How can a nanobody grip a hydrophobic loop that is flanked by charged helices? It has to cover the nonpolar side chains without leaving nearby charges stranded away from water. That is the problem posed by this site on an HTH luxR-type domain-containing protein from Chloroflexota. All structures and effects on binding here are computed, judged from a model's assessment of the interface rather than measured.

Target, possibly one domain of the full protein: MVPTRVLNSLKYLFQPAQFVKLDQPLSLALSRLAEEEKQPLNEVGQKMLNFALQHRQEAAQNLETWQALTPREKEITALACLGYTNKEIAEQLFISPATVKTHLRNAKRKFGLRSKLELRKTLSDWDFSRWAA

Starting nanobody: QVQLQESGGGLVQAGDSLRLSCTTSGSLSIFRYLGWFRQAPGEEREFGASIDSDGITNYADSVKGRFTISRDNAKNTVYLQMNSLKAEDTAVYYCAADPKGRYPHQLGIIYWGQGTQVTVSS

Computed backbone of the complex, before any changes:
């Protein structure tokens, strides 16, 4: 199934080329980058825009996945991202380590990730400090 | 500061029952979690049983069906009823309490009792 935002993007592929106005600081920054990399301005601009759009899409996906976690999965994910071990999480939440592993496995599956390290890296920009003591 | 005092440990035979008590220095209502952990010689401390502020209980698989956690708010006391005791239940049993944090999902600082020895002989 194709999300509505993707369908709207495909609609623009069937229209004449469009232009966006850049303010002068941004235009100068892109021009300098194109000179440094010895690449045409349009190629550098498209590369930067593609990267930014992909990053925004990934961030939106991660937020959507987070919102779909159960309360227990959120607690365990937050503590894992803060660097707590599964044993420490179990002790802090007054549950067994086996229960922690089950919730963490389910959270990792929902994010499409295989390890606690990948989970920490994926959510590294998130502020979980209010979850810690 | 919260003070926790365990009592009721001792030497019993396999198959016996024993009840541990943990009295807190303040109201139980300030805690999000109350529970019992245990540490056998040469092993790391492990979760045994817990009860939350809504009365929801959790048990380690090794004690399910044999141990029951409960509380008496009027006495500021948490109990662990241990039935059908086995040699592998031999450990120091620690009462633990986790107070409610400033924010709804925030961890508190866990308070620990001194521990009470339970020894189960064959």
């Amino acid at each position: 199934m194709v999300p509505t935002r993707v369908l709207n993007s495909l609609k623009y592929l069937f229209q004449p080329a469009q232009f966006v106005k850049l303010d002068q600081p941004l235009s100068l920054a892109l021009s300098r980058l194109a000179e440094e990399e010895k690449q045409p301005l349009n190629e550098v601009g498209q590369k930067m825009l593609n990267f930014a759009l992909q990053h925004r899409q990934e961030a939106a996906q991660n937020l959507e996945t987070w919102q779909a976690l159960t309360p227990r999965e959120k607690e365990i994910t937050a503590l894992a991202c803060l660097g707590y071990t599964n044993k420490e999480i179990a002790e802090q939440l007054f549950i067994s380590p086996a229960t922690v592993k089950t919730h963490l496995r389910n959270a990792k599956r929902k994010f499409g990730l295989r390890s606690k390290l990948e989970l920490r890296k994926t959510l590294s920009d998130w502020d979980f400090s209010r979850w810690a003591a | 500061q919260v003070q926790l005092q365990e009592s009721g440990g001792g030497l019993v035979q396999a198959g016996d029952s024993l009840r541990l008590s943990c009295t807190t220095s303040g109201s139980l209502s300030i805690f999000r979690y109350l529970g019992w952990f245990r540490q056998a010689p040469g092993e790391e401390r492990e979760f045994g049983a817990s009860i939350d502020s809504d009365g929801i209980t959790n048990y380690a698989d090794s004690v399910k069906g044999r141990f029951t956690i409960s509380r008496d708010n009027a006495k500021n006391t948490v109990y662990l009823q241990m039935n059908s005791l086995k040699a592998e239940d031999t450990a120091v049993y620690y009462c633990a309490a986790d107070p409610k944090g400033r924010y709804p999902h925030q961890l508190g600082i866990i308070y620990w009792g001194q521990g009470t020895q339970v020894t189960v002989s064959s």

Numbering is sequential along each chain, with no antibody scheme. In the starting model, the target's loop residue F94 lies among the binder's Y33, F37, F47, S50, A96, D98 and I110, while CDR3 also reaches the target's C-terminal tail. Each candidate makes one mutation in the parent, the best binder design so far.

## Candidate 1: I109Y

I109Y makes a much poorer predicted binder. This CDR3 isoleucine has no steady contact with the target, yet with tyrosine the model cannot place the nanobody reliably. The contacts do not explain why, though the isoleucine may help shape its own loop.

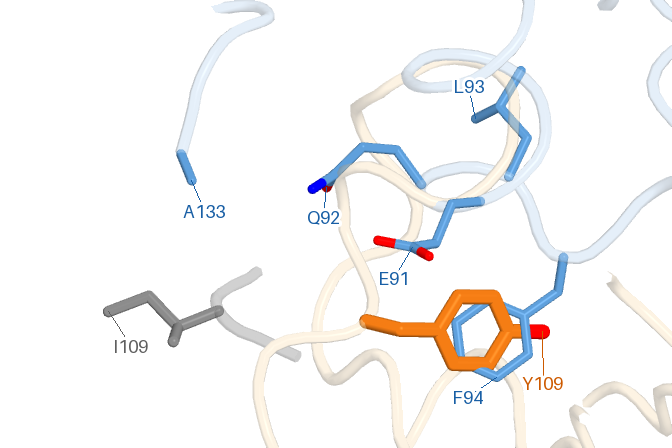
I109Y overlaid on the parent's pose, with the old side chain gray, the new one orange, and target residues including Q92 and F94 blue. The close-ups each come from a single predicted structure, whose polar contacts are dashed; some don't hold up in repeat predictions, and the text doesn't count them.

## Candidate 2: N58Y

With N58Y, predicted affinity decreases sharply. The parent's asparagine, in CDR2, rests against the target's I95, whereas the mutant has no dependable binding mode. An aromatic ring can be a good partner for isoleucine, but there may be too little room here.

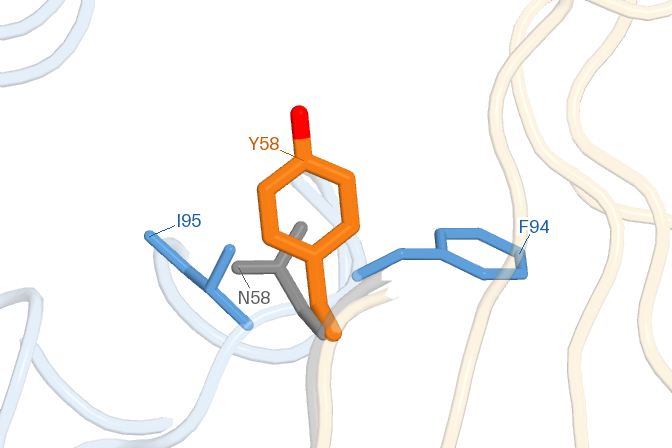
N58Y on the parent's pose, beside target F94 and I95.

## Candidate 3: L107R

L107R leaves predicted affinity about the same, so leucine stays. In CDR3, it touches the target's L79, Q92 and A133 and shares a backbone hydrogen bond with target W131. Arginine lies only against target A132 and A133. Elsewhere, binder Y33 gains packing against target R72, and binder I110 loses contact with target E91. The gains may offset the losses.

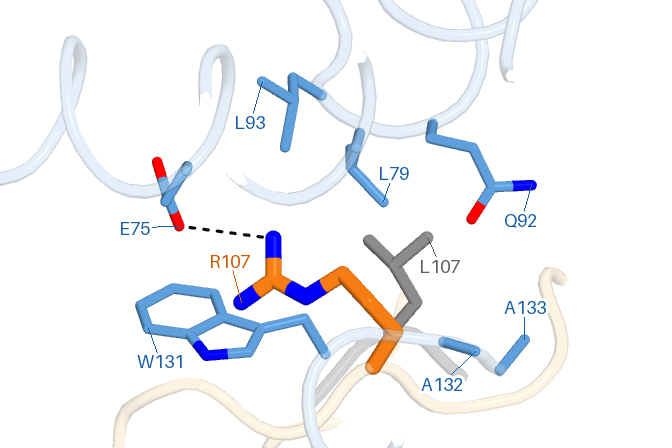
L107R with target L79, Q92 and W131 to A133.

## Candidate 4: Y33F

The Y33F candidate is neither a better nor a poorer predicted binder, and is not kept. Removing the hydroxyl from this CDR1 residue costs a hydrogen bond to the target's R72, while the ring still meets target L93 and F94. The ring therefore seems to be the more useful part, perhaps because water can satisfy the arginine just as well.

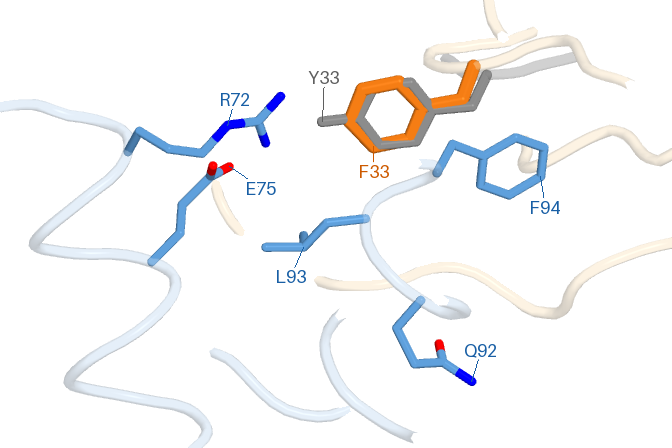
Y33F near target R72, L93 and F94.

## Candidate 5: L107I

Predicted affinity increases with L107I, and this candidate becomes the parent. Isoleucine preserves the contacts with target L79 and Q92 and the backbone hydrogen bond to target W131. It also reaches the target's Y84 and A132, while leaving A133. Leucine and isoleucine are isomers, so the benefit probably comes from shape: branching closer to the backbone appears to fit this patch better.

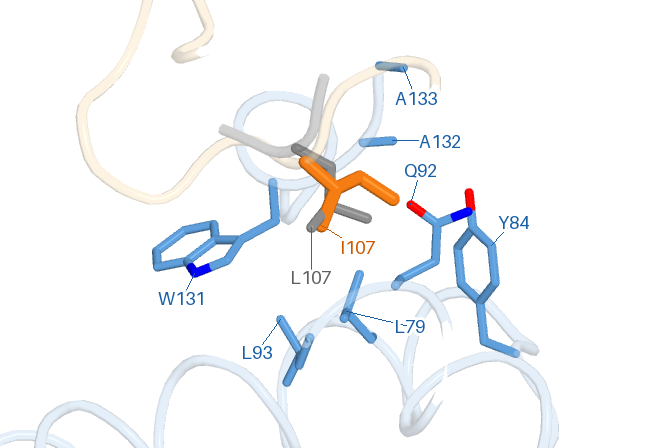
L107I among target L79, Y84, Q92 and W131 to A133.

## Candidate 6: S50D

S50D gives a far lower predicted affinity. The small CDR2 serine sits against the target's F94 and hydrogen-bonds to its backbone. With aspartate, no convincing complex emerges. A carboxylate is larger, costly to remove from water and normally unable to donate a hydrogen bond, any of which could matter here.

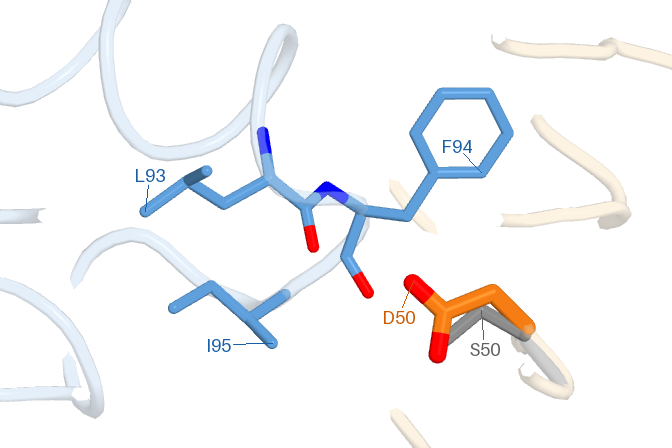
S50D on the parent's pose, with target L93, F94 and I95.

## Candidate 7: D98E

D98E yields a better predicted binder and is carried forward with L107I. Both acids at this CDR3 position contact the target's F94, and the contact gained is elsewhere, between binder I107 and target A133. The extra methylene may let the carboxylate sit more comfortably beside the ring, or allow CDR3 to settle closer to the tail.

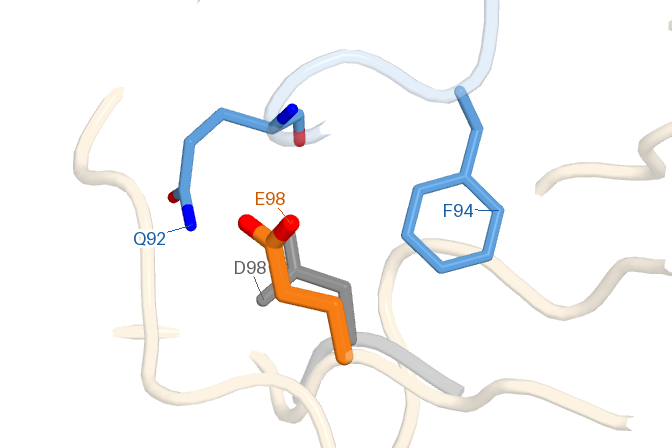
D98E beside target Q92 and F94.

## Candidate 8: I110Y

After I110Y, predicted affinity is much lower. The CDR3 isoleucine fits against the target's E91, Q92 and F94, where helix gives way to loop, but the tyrosine mutant cannot be positioned with confidence. A long, rigid ring probably crowds this junction.

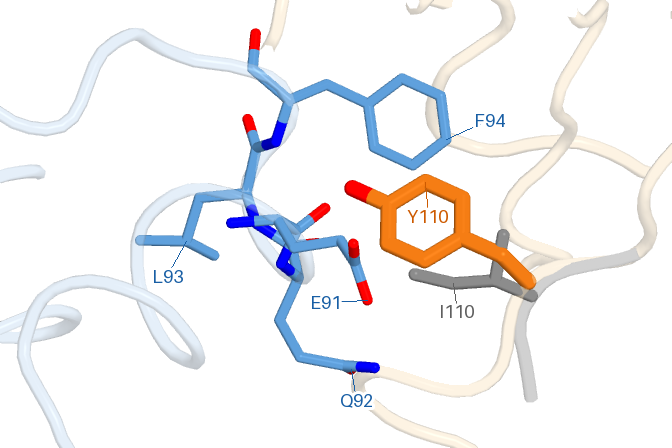
I110Y on the parent's pose, with target E91 to F94.

## Candidate 9: Q106Y

The Q106Y candidate is a poorer predicted binder. Glutamine, in CDR3, lies against the target's A132 and hydrogen-bonds to its backbone. Tyrosine trades both interactions for contact with target W131, and the binder's Y103 loses touch with target R130. Bringing two aromatic residues together apparently does not repay those losses.

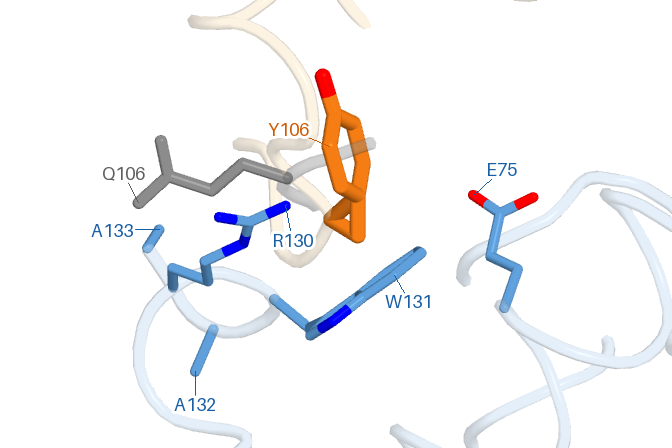
Q106Y alongside target R130 to A133.

## Candidate 10: H105G

Predicted affinity is essentially unchanged by H105G, and the parent stands. The CDR3 histidine leans on the target's W131, whereas glycine only grazes that residue and target E75. Since the whole side chain can go, its contact seems to offer little net benefit.

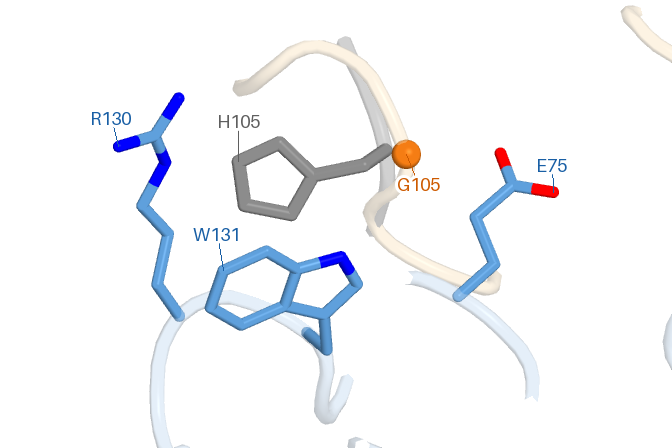
H105G with target E75, R130 and W131.

## Candidate 11: G108S

G108S produces a comparable predicted binder and is not adopted. The CDR3 glycine just brushes the target's Q92 and A133. Serine brings a backbone hydrogen bond to that glutamine, but binder I107 loses its contact with target A133. The two changes may cancel, which is a reason to check the neighbors of any new bond.

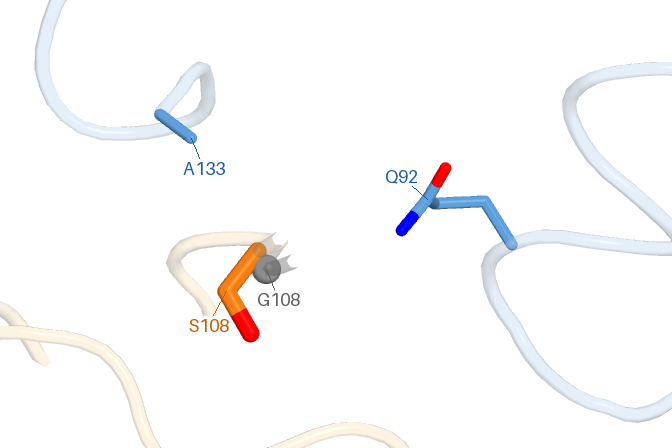
G108S near target Q92 and A133.

## Candidate 12: E98I

With E98I, predicted affinity decreases, so glutamate remains. Isoleucine keeps the contact with target F94 and adds target Q92, which the binder's I110 no longer touches. Binder H105 also gains packing and a hydrogen bond with target E75. These contacts do not readily explain the decline, although a branched, nonpolar residue might disturb the fit of CDR3.

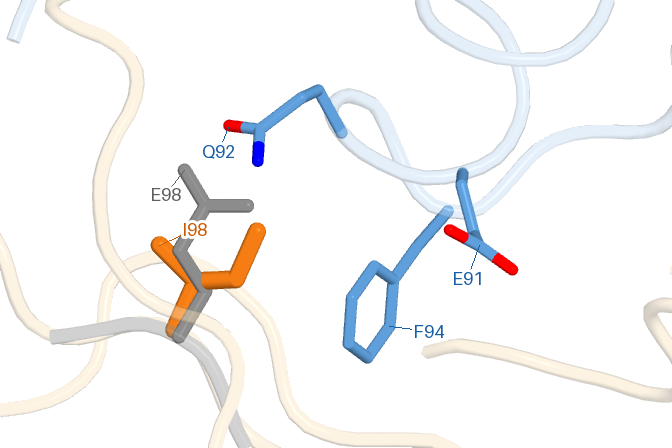
E98I with target E91, Q92 and F94.

## Candidate 13: N58L

N58L results in a far poorer predicted binder. Where asparagine touches the target's I95, leucine leaves the model without a trustworthy arrangement of the two proteins. Leucine is much closer to asparagine in size than tyrosine is, so bulk alone is unlikely to explain both results. The polar amide may be needed, perhaps to support CDR2.

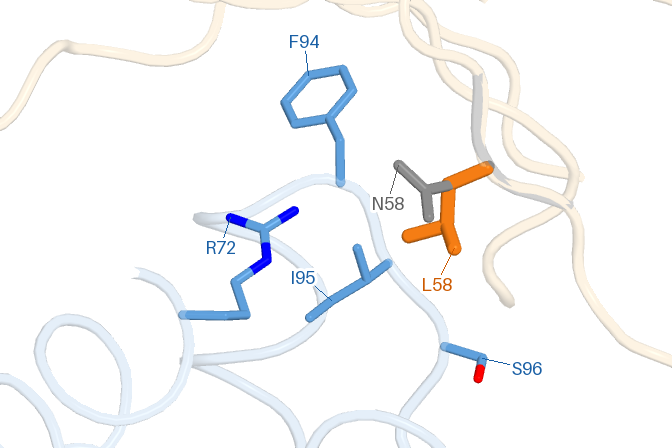
N58L on the parent's pose, with target R72 and F94 to S96.

## Candidate 14: A96E

Predicted affinity decreases greatly with A96E. This alanine, at the base of CDR3, directly contacts the target's F94, and with glutamate the placement of the nanobody becomes uncertain. The mutation probably forces both bulk and charge into the space that holds the ring.

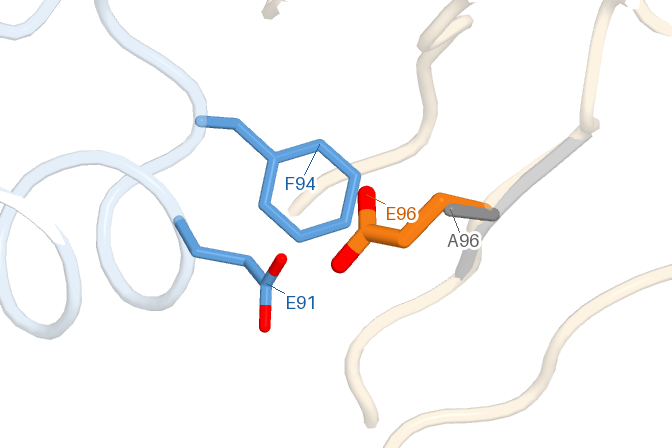
A96E on the parent's pose, beside target E91 and F94.

## Candidate 15: S50M

For S50M, predicted affinity is far lower than the parent's. Methionine cannot reproduce the serine hydroxyl's hydrogen bonding at the target's F94 backbone, and no well-defined complex is found. A charged and a nonpolar replacement both fare badly, suggesting that the position calls for a small hydrogen-bonding side chain.

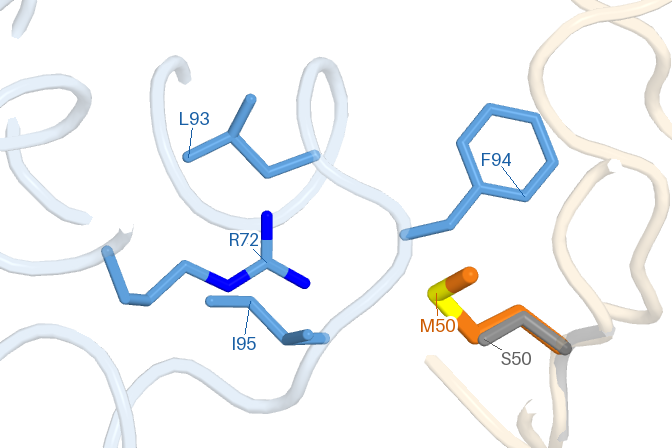
S50M on the parent's pose, with target R72 and L93 to I95.

## Candidate 16: R32S

The R32S candidate is a much poorer predicted binder. The CDR1 arginine forms a salt bridge with the target's E75 but also lies near the positive charge of target R72. Serine removes both attraction and repulsion, and the model no longer settles on a reliable complex. The salt bridge may well be worth more than the repulsion costs.

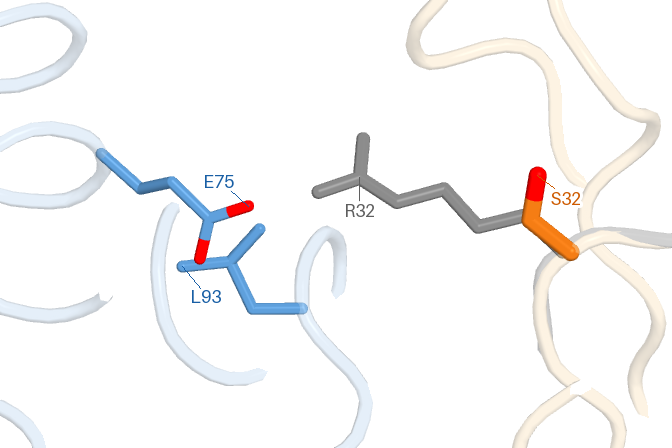
R32S on the parent's pose, near target E75 and L93.

## The resulting design

The best design is candidate 7, which carries L107I and D98E. It is a far better predicted binder than the starting nanobody, although confidence in its modelled interface is only moderate.

Final nanobody: QVQLQESGGGLVQAGDSLRLSCTTSGSLSIFRYLGWFRQAPGEEREFGASIDSDGITNYADSVKGRFTISRDNAKNTVYLQMNSLKAEDTAVYYCAAEPKGRYPHQIGIIYWGQGTQVTVSS

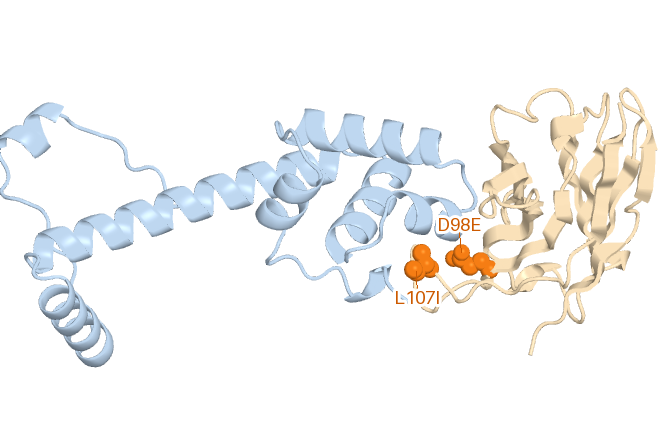
The final complex, with the target pale blue, the binder pale orange, and the side chains from D98E and L107I as orange spheres.

## What this target wants

The predictions favor a close-fitting pocket around the target's F94. The binder builds it from aromatic rings at 33, 37 and 47, small residues at 50 and 96, and isoleucine at 110. At binder position 98, glutamate is preferred to aspartate or isoleucine. Toward the target's tail, the predictions favor isoleucine over leucine or arginine at binder position 107, and a hydrogen-bonding glutamine over tyrosine at 106.

Around this core, the binder's R32, E44 and R45 form salt bridges with the target's E75, K87 and E91, respectively. Only R32 is tested, and the predictions strongly favor keeping it. The binder's Y33 hydroxyl and H105 side chain appear dispensable, and position 108 accepts serine.

The predictions argue against adding bulk or charge at binder positions 50 and 96, making N58 hydrophobic, or placing tyrosine at 109 or 110. They favor small adjustments of length and branching that preserve each side chain's chemistry.